Engineer: The surface our nanobody is to cover is a face of beta strands, with adjoining loops and helices, on a HicB-like antitoxin domain-containing protein from Planctomycetota.

The target sequence is: MQTFTVTIAKGEKFYIAQCKEHSNCFTQGKTIEEAIHNIKEVIELILEIKKPKIKVVLKEALVNAL

The starting nanobody is: QLQLQESGPGLVKPSETLSLTCTVSGGSIRSDYYFWSWIRQPPGKGLEWIGHISYIGLTNYNPSLENRVTISVDTSKNQFSLKLSSVTAADTAVYYCARDRIAPGGGGSIDYRGQGTLVTVSS

In silico complex, binder last:
């Protein structure tokens, strides 16, 4: 079973989550936990995979450097 | 009224880097609700997604292009940009920048797109 790489980064209001391997799998959540829940549901729906395994990578927002 | 406008050279030599900028006006690029995308349409072919970026710098790229693509954002100028390296004639296309809405339940949809700019790769 493939493990999907999910990048999560904090915006001003929401955490933005996207799957690196599948560009159409992205979402947002108010918390990291919500964003993880939501991206798993997106992967299940779009890729038709039950109980996907994910690896979460937290990234510092580049906006803080501006 | 949100508008997106592509700018950059219309002619690029083979092996060089294609460089385009999208200027966003009538709205802010700083939004948790959108990705900012580049798409292209080669002559006589369908639309091809190149990649996207959020205002916080989170990127994703079309796997067929990812080794040649860099998308960046400059929030102070309300702009995002595309660099595509090592171009060939196959990269000749109309290039569009676009706004892609991030849905809470997943996926997205383009709600605004620029007019497009033709980039020709020729000797």
């Amino acid at each position: 079973m493939q493990t999907f790489t999910v990048t999560i980064a904090k915006g001003e209001k929401f955490y933005i989550a996207q799957c690196k391997e599948h560009s159409n799998c992205f979402t947002q959540g108010k918390t990291i936990e919500e964003a993880i829940h939501n991206i798993k549901e997106v992967i299940e729906l779009i890729l038709e995979i039950k109980k996907p395994k994910i690896k979460v990578v937290l990234k510092e927002a580049l906006v803080n450097a501006l | 009224q949100l508008q997106l406008q592509e700018s950059g050279p219309g002619l690029v030599k083979p092996s060089e880097t294609l460089s385009l900028t999208c200027t966003v006006s009538g709205g802010s690029i700083r939004s948790d609700y959108y990705f900012w995308s580049w798409i292209r349409q080669p002559p006589g072919k369908g639309l091809e997604w190149i990649g996207h970026i959020s205002y916080i710098g989170l990127t994703n790229y079309n796997p067929s292009l990812e080794n040649r693509v860099t998308i960046s954002v400059d929030t102070s100028k309300n702009q995002f940009s595309l660099k595509l390296s090592s171009v060939t004639a196959a990269d000749t296309a109309v290039y569009y920048c676009a706004r892609d809405r991030i849905a809470p339940g997943g996926g997205g949809s383009i709600d605004y797109r620029g007019q497009g700019t033709l980039v020709t790769v020729s000797s």

How should I read the substitutions?

Analyst: Every structure and every change in binding here is computed, with nothing measured in an experiment. Each step is compared with the baseline, the best design up to that point. Numbering runs sequentially along each chain and follows no antibody scheme.

Engineer: What happens with tyrosine 55 to isoleucine, in the binder's CDR2?

Analyst: The starting design has no reliable placement on the target, so Tyr55 has no known partners. The substitution is expected to reduce affinity and is dropped. The variant cannot be placed either, so contacts offer no explanation.

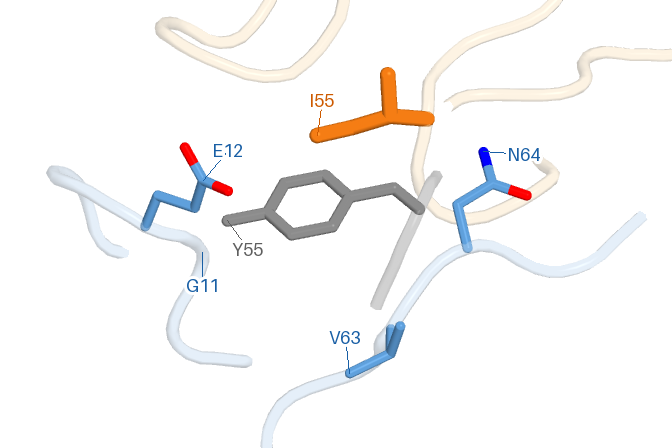
Tyrosine 55 to isoleucine, with the old side chain gray, the new one orange, and target Gly11, Glu12, Val63 and Asn64 blue. Throughout, dashed lines are the polar contacts of just the one model drawn; only those that persist from model to model count as bonds in the text.

Engineer: And glycine 108 to leucine, in CDR3?

Analyst: What Gly108 touches is equally uncertain. The modelled interface deteriorates, so glycine stays. Leucine adds bulk and restricts the backbone, but without a trustworthy pose the cause remains open.

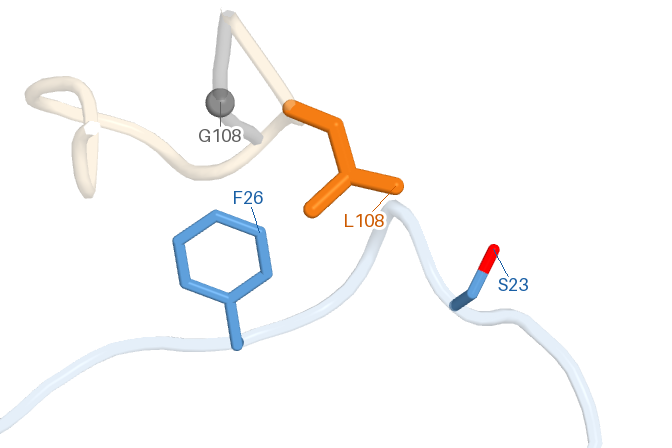
Glycine 108 to leucine near target Ser23 and Phe26, with the old binder laid onto the new pose.

Engineer: What about asparagine 60 to glutamine, in CDR2?

Analyst: Asn60 has no dependable contacts at this stage. Predicted affinity is about the same, and the starting design remains the baseline. Lengthening the amide side chain by one carbon leaves the placement unresolved.

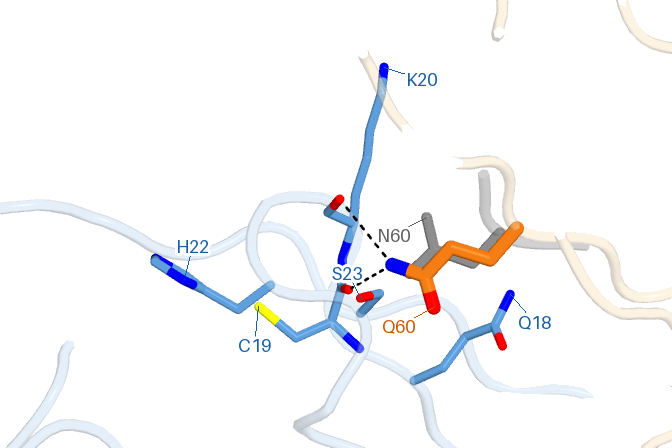
Asparagine 60 to glutamine, with target Gln18, Cys19, Lys20, His22 and Ser23.

Engineer: This step pairs isoleucine 56 to phenylalanine with threonine 59 to serine. What follows?

Analyst: Neither of the old CDR2 residues has assignable partners. Together the substitutions are predicted to stabilize the complex, and both enter the baseline. The binder now has a defined pose: Phe56 lies against target Ala9, Lys10, Gly11 and Ile16, and the Ser59 backbone hydrogen-bonds to target Gln18. A flat ring plausibly suits the shallow surface around an alanine and a glycine, though neither substitution can take the credit alone.

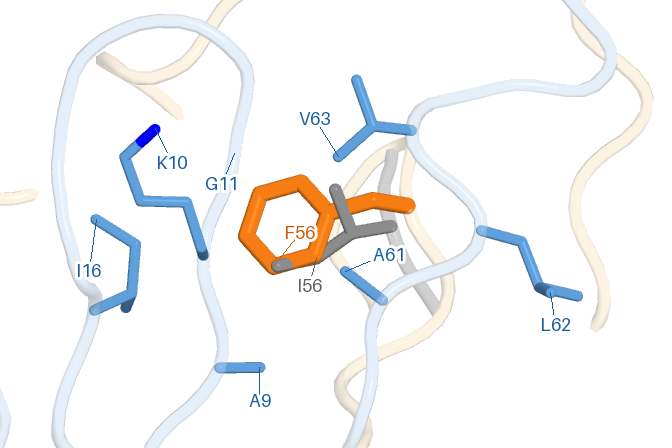
Isoleucine 56 to phenylalanine, with target residues including Ala9, Lys10, Gly11 and Ile16.

Engineer: How about phenylalanine 35 to serine together with tyrosine 55 to arginine?

Analyst: Phe35, in CDR1, rests on target Ile16 and Phe26. Binder Tyr55 lies against target Glu12 and hydrogen-bonds to its backbone. The modelled interface deteriorates sharply, and the pair is discarded. No reliable pose remains. Removing two aromatic rings probably costs important packing, but their shares of the loss cannot be separated.

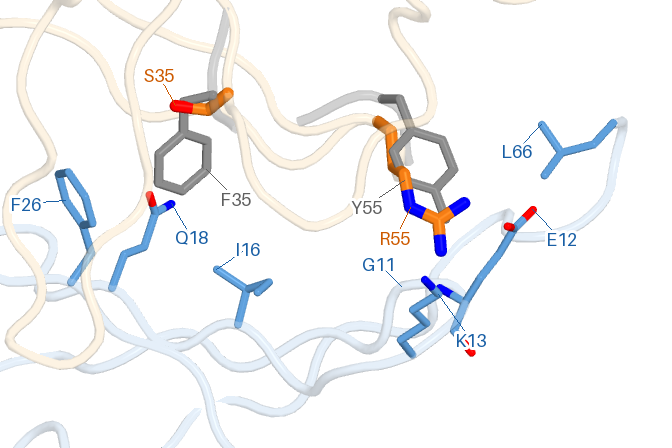
Phenylalanine 35 to serine and tyrosine 55 to arginine, laid onto the earlier pose near target Glu12, Ile16 and Phe26.

Engineer: What does phenylalanine 56 to tryptophan do?

Analyst: Phe56 covers target Ala9, Lys10, Gly11 and Ile16. Tryptophan is expected to reduce affinity greatly, so phenylalanine stays. The variant's placement becomes uncertain. Being aromatic is apparently insufficient here, and the larger double ring may not fit the patch.

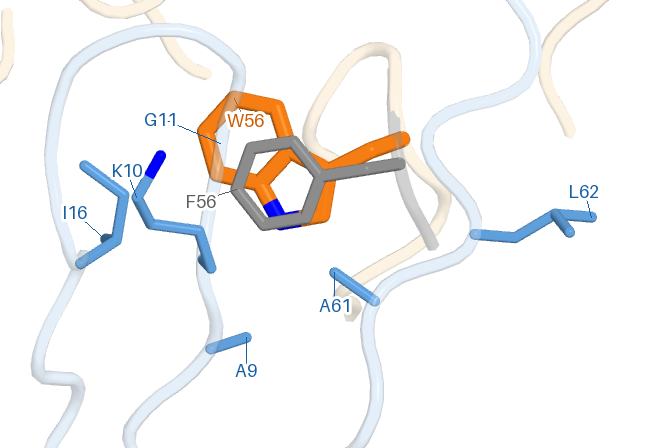
Phenylalanine 56 to tryptophan, with target Ala9, Lys10, Gly11, Ile16, Ala61 and Leu62.

Engineer: In CDR3, what comes of isoleucine 102 to proline with alanine 103 to leucine?

Analyst: Ile102 sits against target Ile16, Phe26 and Thr27, while Ala103 only grazes the latter two. The pair is predicted to destabilize the complex severely and is not kept. New contacts cannot be assigned. Proline may remove hydrophobic packing and distort the loop, or leucine may crowd the target strand, or both.

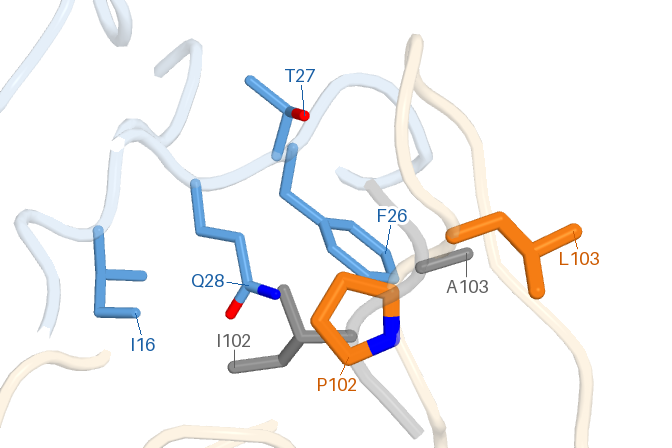
Isoleucine 102 to proline and alanine 103 to leucine, with target Ile16, Phe26, Thr27 and Gln28.

Engineer: And glycine 107 to proline, further along that loop?

Analyst: Gly107 makes only glancing contact with target Asn24 and Phe26. The modelled interface improves greatly, and Pro107 joins the baseline. It packs against Ile46 on a target helix. Proline supplies a nonpolar ring where there was no side chain, and it may also steady a glycine-rich loop, lowering the cost of ordering it against the target.

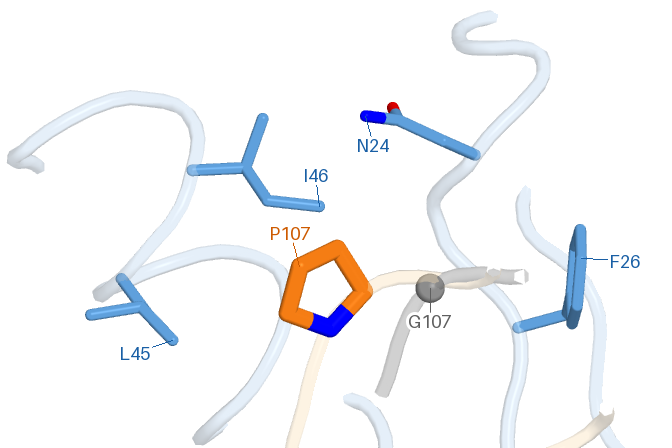
Glycine 107 to proline, with target Asn24, Phe26, Leu45 and Ile46.

Engineer: What about aspartate 32 to asparagine, in CDR1?

Analyst: Asp32 nestles against the target loop from Gly11 to Phe14, hydrogen-bonding to the backbone of Glu12, Lys13 and Phe14. A large reduction in affinity is expected, so aspartate is retained. The variant has no dependable pose. A carboxylate can accept hydrogen bonds from several backbone NH groups at once. Asparagine loses the charge and swaps an acceptor for a donor, which probably breaks that arrangement.

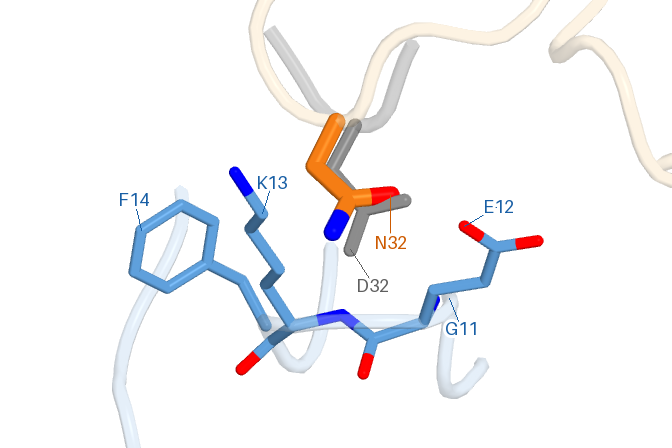
Aspartate 32 to asparagine, laid onto the earlier pose beside target Gly11, Glu12, Lys13 and Phe14.

Engineer: How does phenylalanine 56 to methionine fare?

Analyst: The Phe56 ring still lies over target Ala9, Lys10, Gly11 and Ile16. Methionine is predicted to destabilize the complex markedly, and the baseline stands. The binder can no longer be placed with confidence. Since a flexible chain and a larger ring both fare badly, the patch seems to select for shape as well as hydrophobicity.

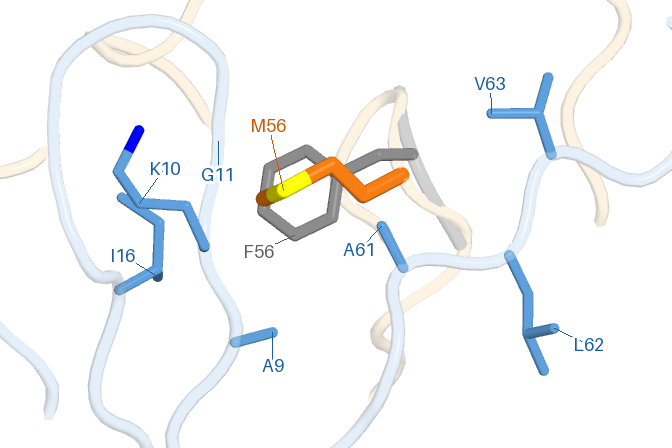
Phenylalanine 56 to methionine, with target residues including Ala9, Lys10, Gly11 and Ile16.

Engineer: And proline 104 to alanine, in CDR3?

Analyst: Pro104 touches target Gln28, and its backbone hydrogen-bonds to target Thr27 and Asn38. The modelled interface is about as good as before, so the baseline keeps proline. Ala104 retains the Gln28 contact without those hydrogen bonds, suggesting that neither they nor the ring are essential.

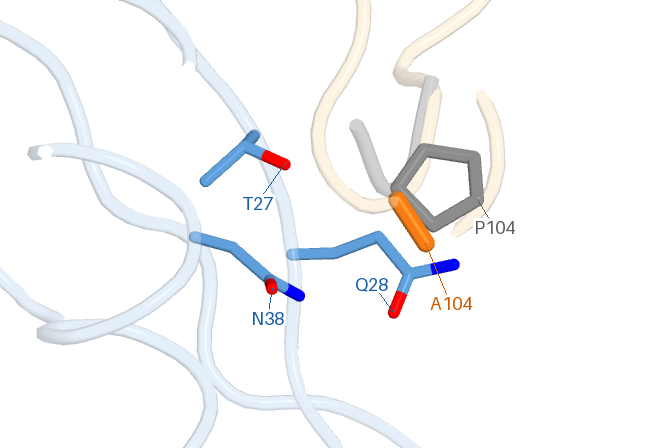
Proline 104 to alanine, with target Thr27, Gln28 and Asn38.

Engineer: Next door, what does alanine 103 to proline do?

Analyst: In this baseline, the Ala103 backbone hydrogen-bonds to target Thr27. The substitution is expected to reduce affinity and is set aside. Pro103 keeps a backbone bond to Thr27, so the contacts do not explain the loss. A proline directly before Pro104 might constrain the loop awkwardly.

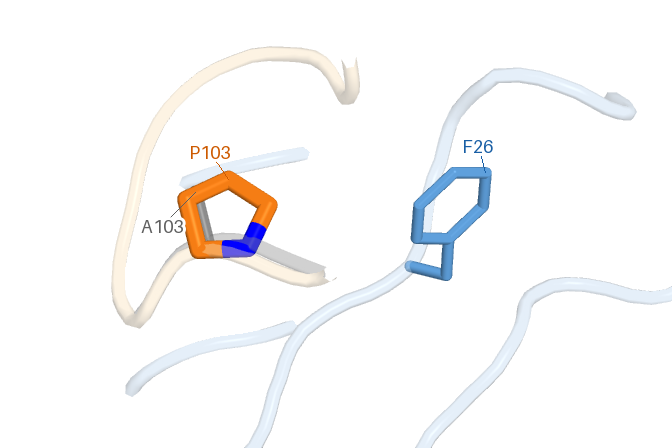
Alanine 103 to proline, beside target Phe26.

Engineer: What happens with aspartate 100 to leucine?

Analyst: Asp100, in CDR3, lies against target Phe26. Leucine is expected to enhance affinity and is carried forward. Leu100 touches the same ring, and binder Pro107 gains contact with target Leu45. A hydrocarbon side chain is probably a better neighbour for phenylalanine than a carboxylate, which is costly to shield from water. The added helix contact may contribute too.

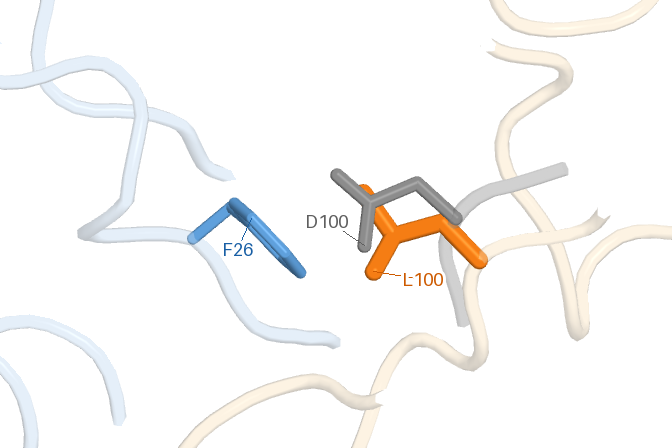
Aspartate 100 to leucine, beside target Phe26.

Engineer: What about aspartate 32 to tryptophan?

Analyst: Asp32 holds the target's Gly11 to Phe14 loop through packing and hydrogen bonds to its backbone. With tryptophan the modelled interface deteriorates drastically, so aspartate stays. No credible pose emerges. The bulky indole cannot accept those bonds as a carboxylate does, and alongside the asparagine result, this points to a need for a small, charged acceptor.

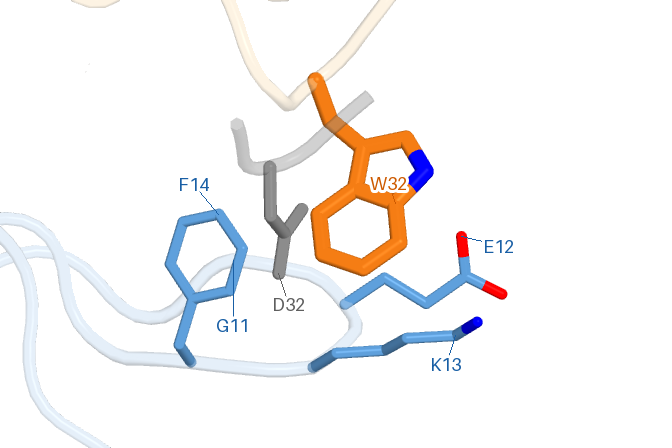
Aspartate 32 to tryptophan, with target Gly11, Glu12, Lys13 and Phe14.

Engineer: And phenylalanine 35 to tryptophan?

Analyst: Phe35 contacts target Ile16 and Phe26. This step is predicted to destabilize the complex strongly and is rejected. The variant's contacts are too uncertain to describe, but there may be too little room for a larger ring. Serine here also belongs to a much poorer design, although that one carries a second substitution.

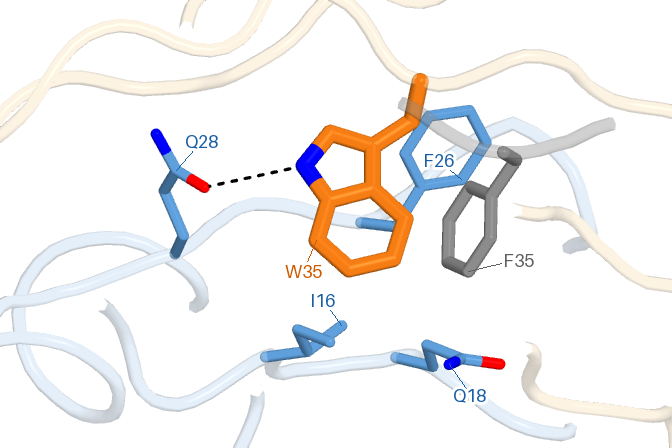
Phenylalanine 35 to tryptophan, with target Ile16, Gln18, Phe26 and Gln28.

Engineer: How does tyrosine 55 to phenylalanine fare?

Analyst: Tyr55 leans on target Glu12 and hydrogen-bonds to its backbone. Expected affinity is essentially unchanged, and tyrosine remains. Phe55 keeps the packing and loses the bond, while binder Arg30 gains packing against target Glu12 and binder Phe56 against target Ala61. The hydroxyl seems dispensable, or those contacts compensate. Given the earlier loss with isoleucine, the ring may be what counts.

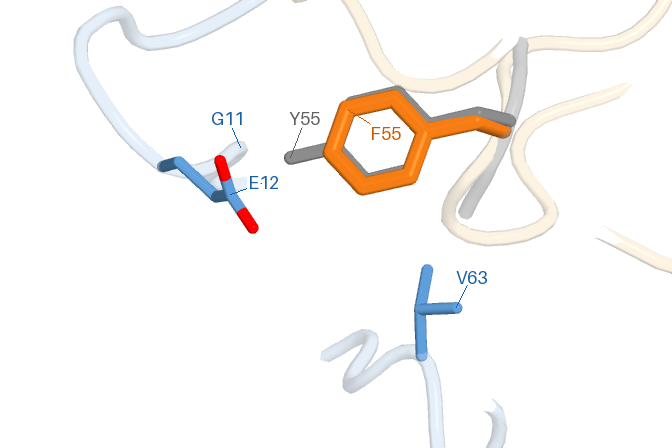
Tyrosine 55 to phenylalanine, with target Gly11, Glu12 and Val63.

Engineer: Which design is best overall?

Analyst: It combines isoleucine 56 to phenylalanine, threonine 59 to serine, aspartate 100 to leucine and glycine 107 to proline. Its interface is modelled with confidence, and it is expected to have much higher affinity than the starting design.

Its sequence is: QLQLQESGPGLVKPSETLSLTCTVSGGSIRSDYYFWSWIRQPPGKGLEWIGHISYFGLSNYNPSLENRVTISVDTSKNQFSLKLSSVTAADTAVYYCARLRIAPGGPGSIDYRGQGTLVTVSS

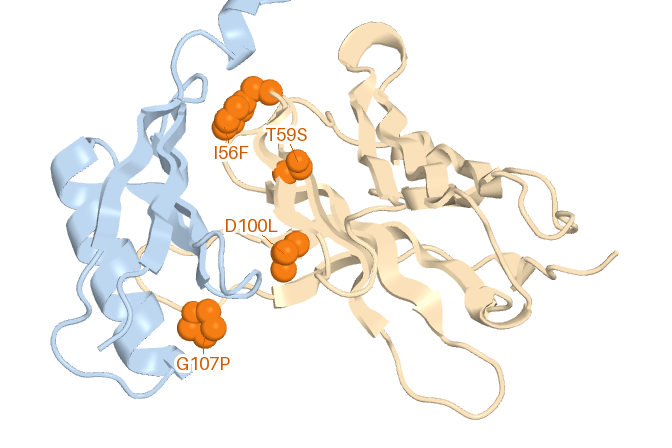
The whole final complex, with the target pale blue, the binder pale orange and the side chains that differ from the start as orange spheres.

Engineer: What does this target want from a binder?

Analyst: The predictions favor nonpolar cover for target Ile16 and Phe26, supplied by binder Phe35, Leu58, Leu100 and Ile102, with leucine preferred over aspartate at 100. Beside that core, they favor phenylalanine at 56, over target Ala9 to Gly11, and proline at 107, reaching the target helix at Leu45.

At the target's Gly11 to Phe14 loop, they favor aspartate at binder position 32 and an aromatic ring at 55, either tyrosine or phenylalanine. Binder Arg30 adds a salt bridge to target Glu12. Binder His52 and the Ser59 backbone hydrogen-bond to target Gln18, and the CDR3 backbone to target Thr27, though no step isolates the worth of these bonds.

Binder position 104 tolerates alanine. The predictions argue against asparagine or tryptophan at 32, tryptophan at 35 or 56, methionine at 56 and proline at 103. They also disfavor serine 35 paired with arginine 55, proline 102 paired with leucine 103, and, in the starting design, isoleucine at 55 or leucine at 108. At 32, 35 and 56, even a chemically similar replacement is predicted to cost a great deal of affinity.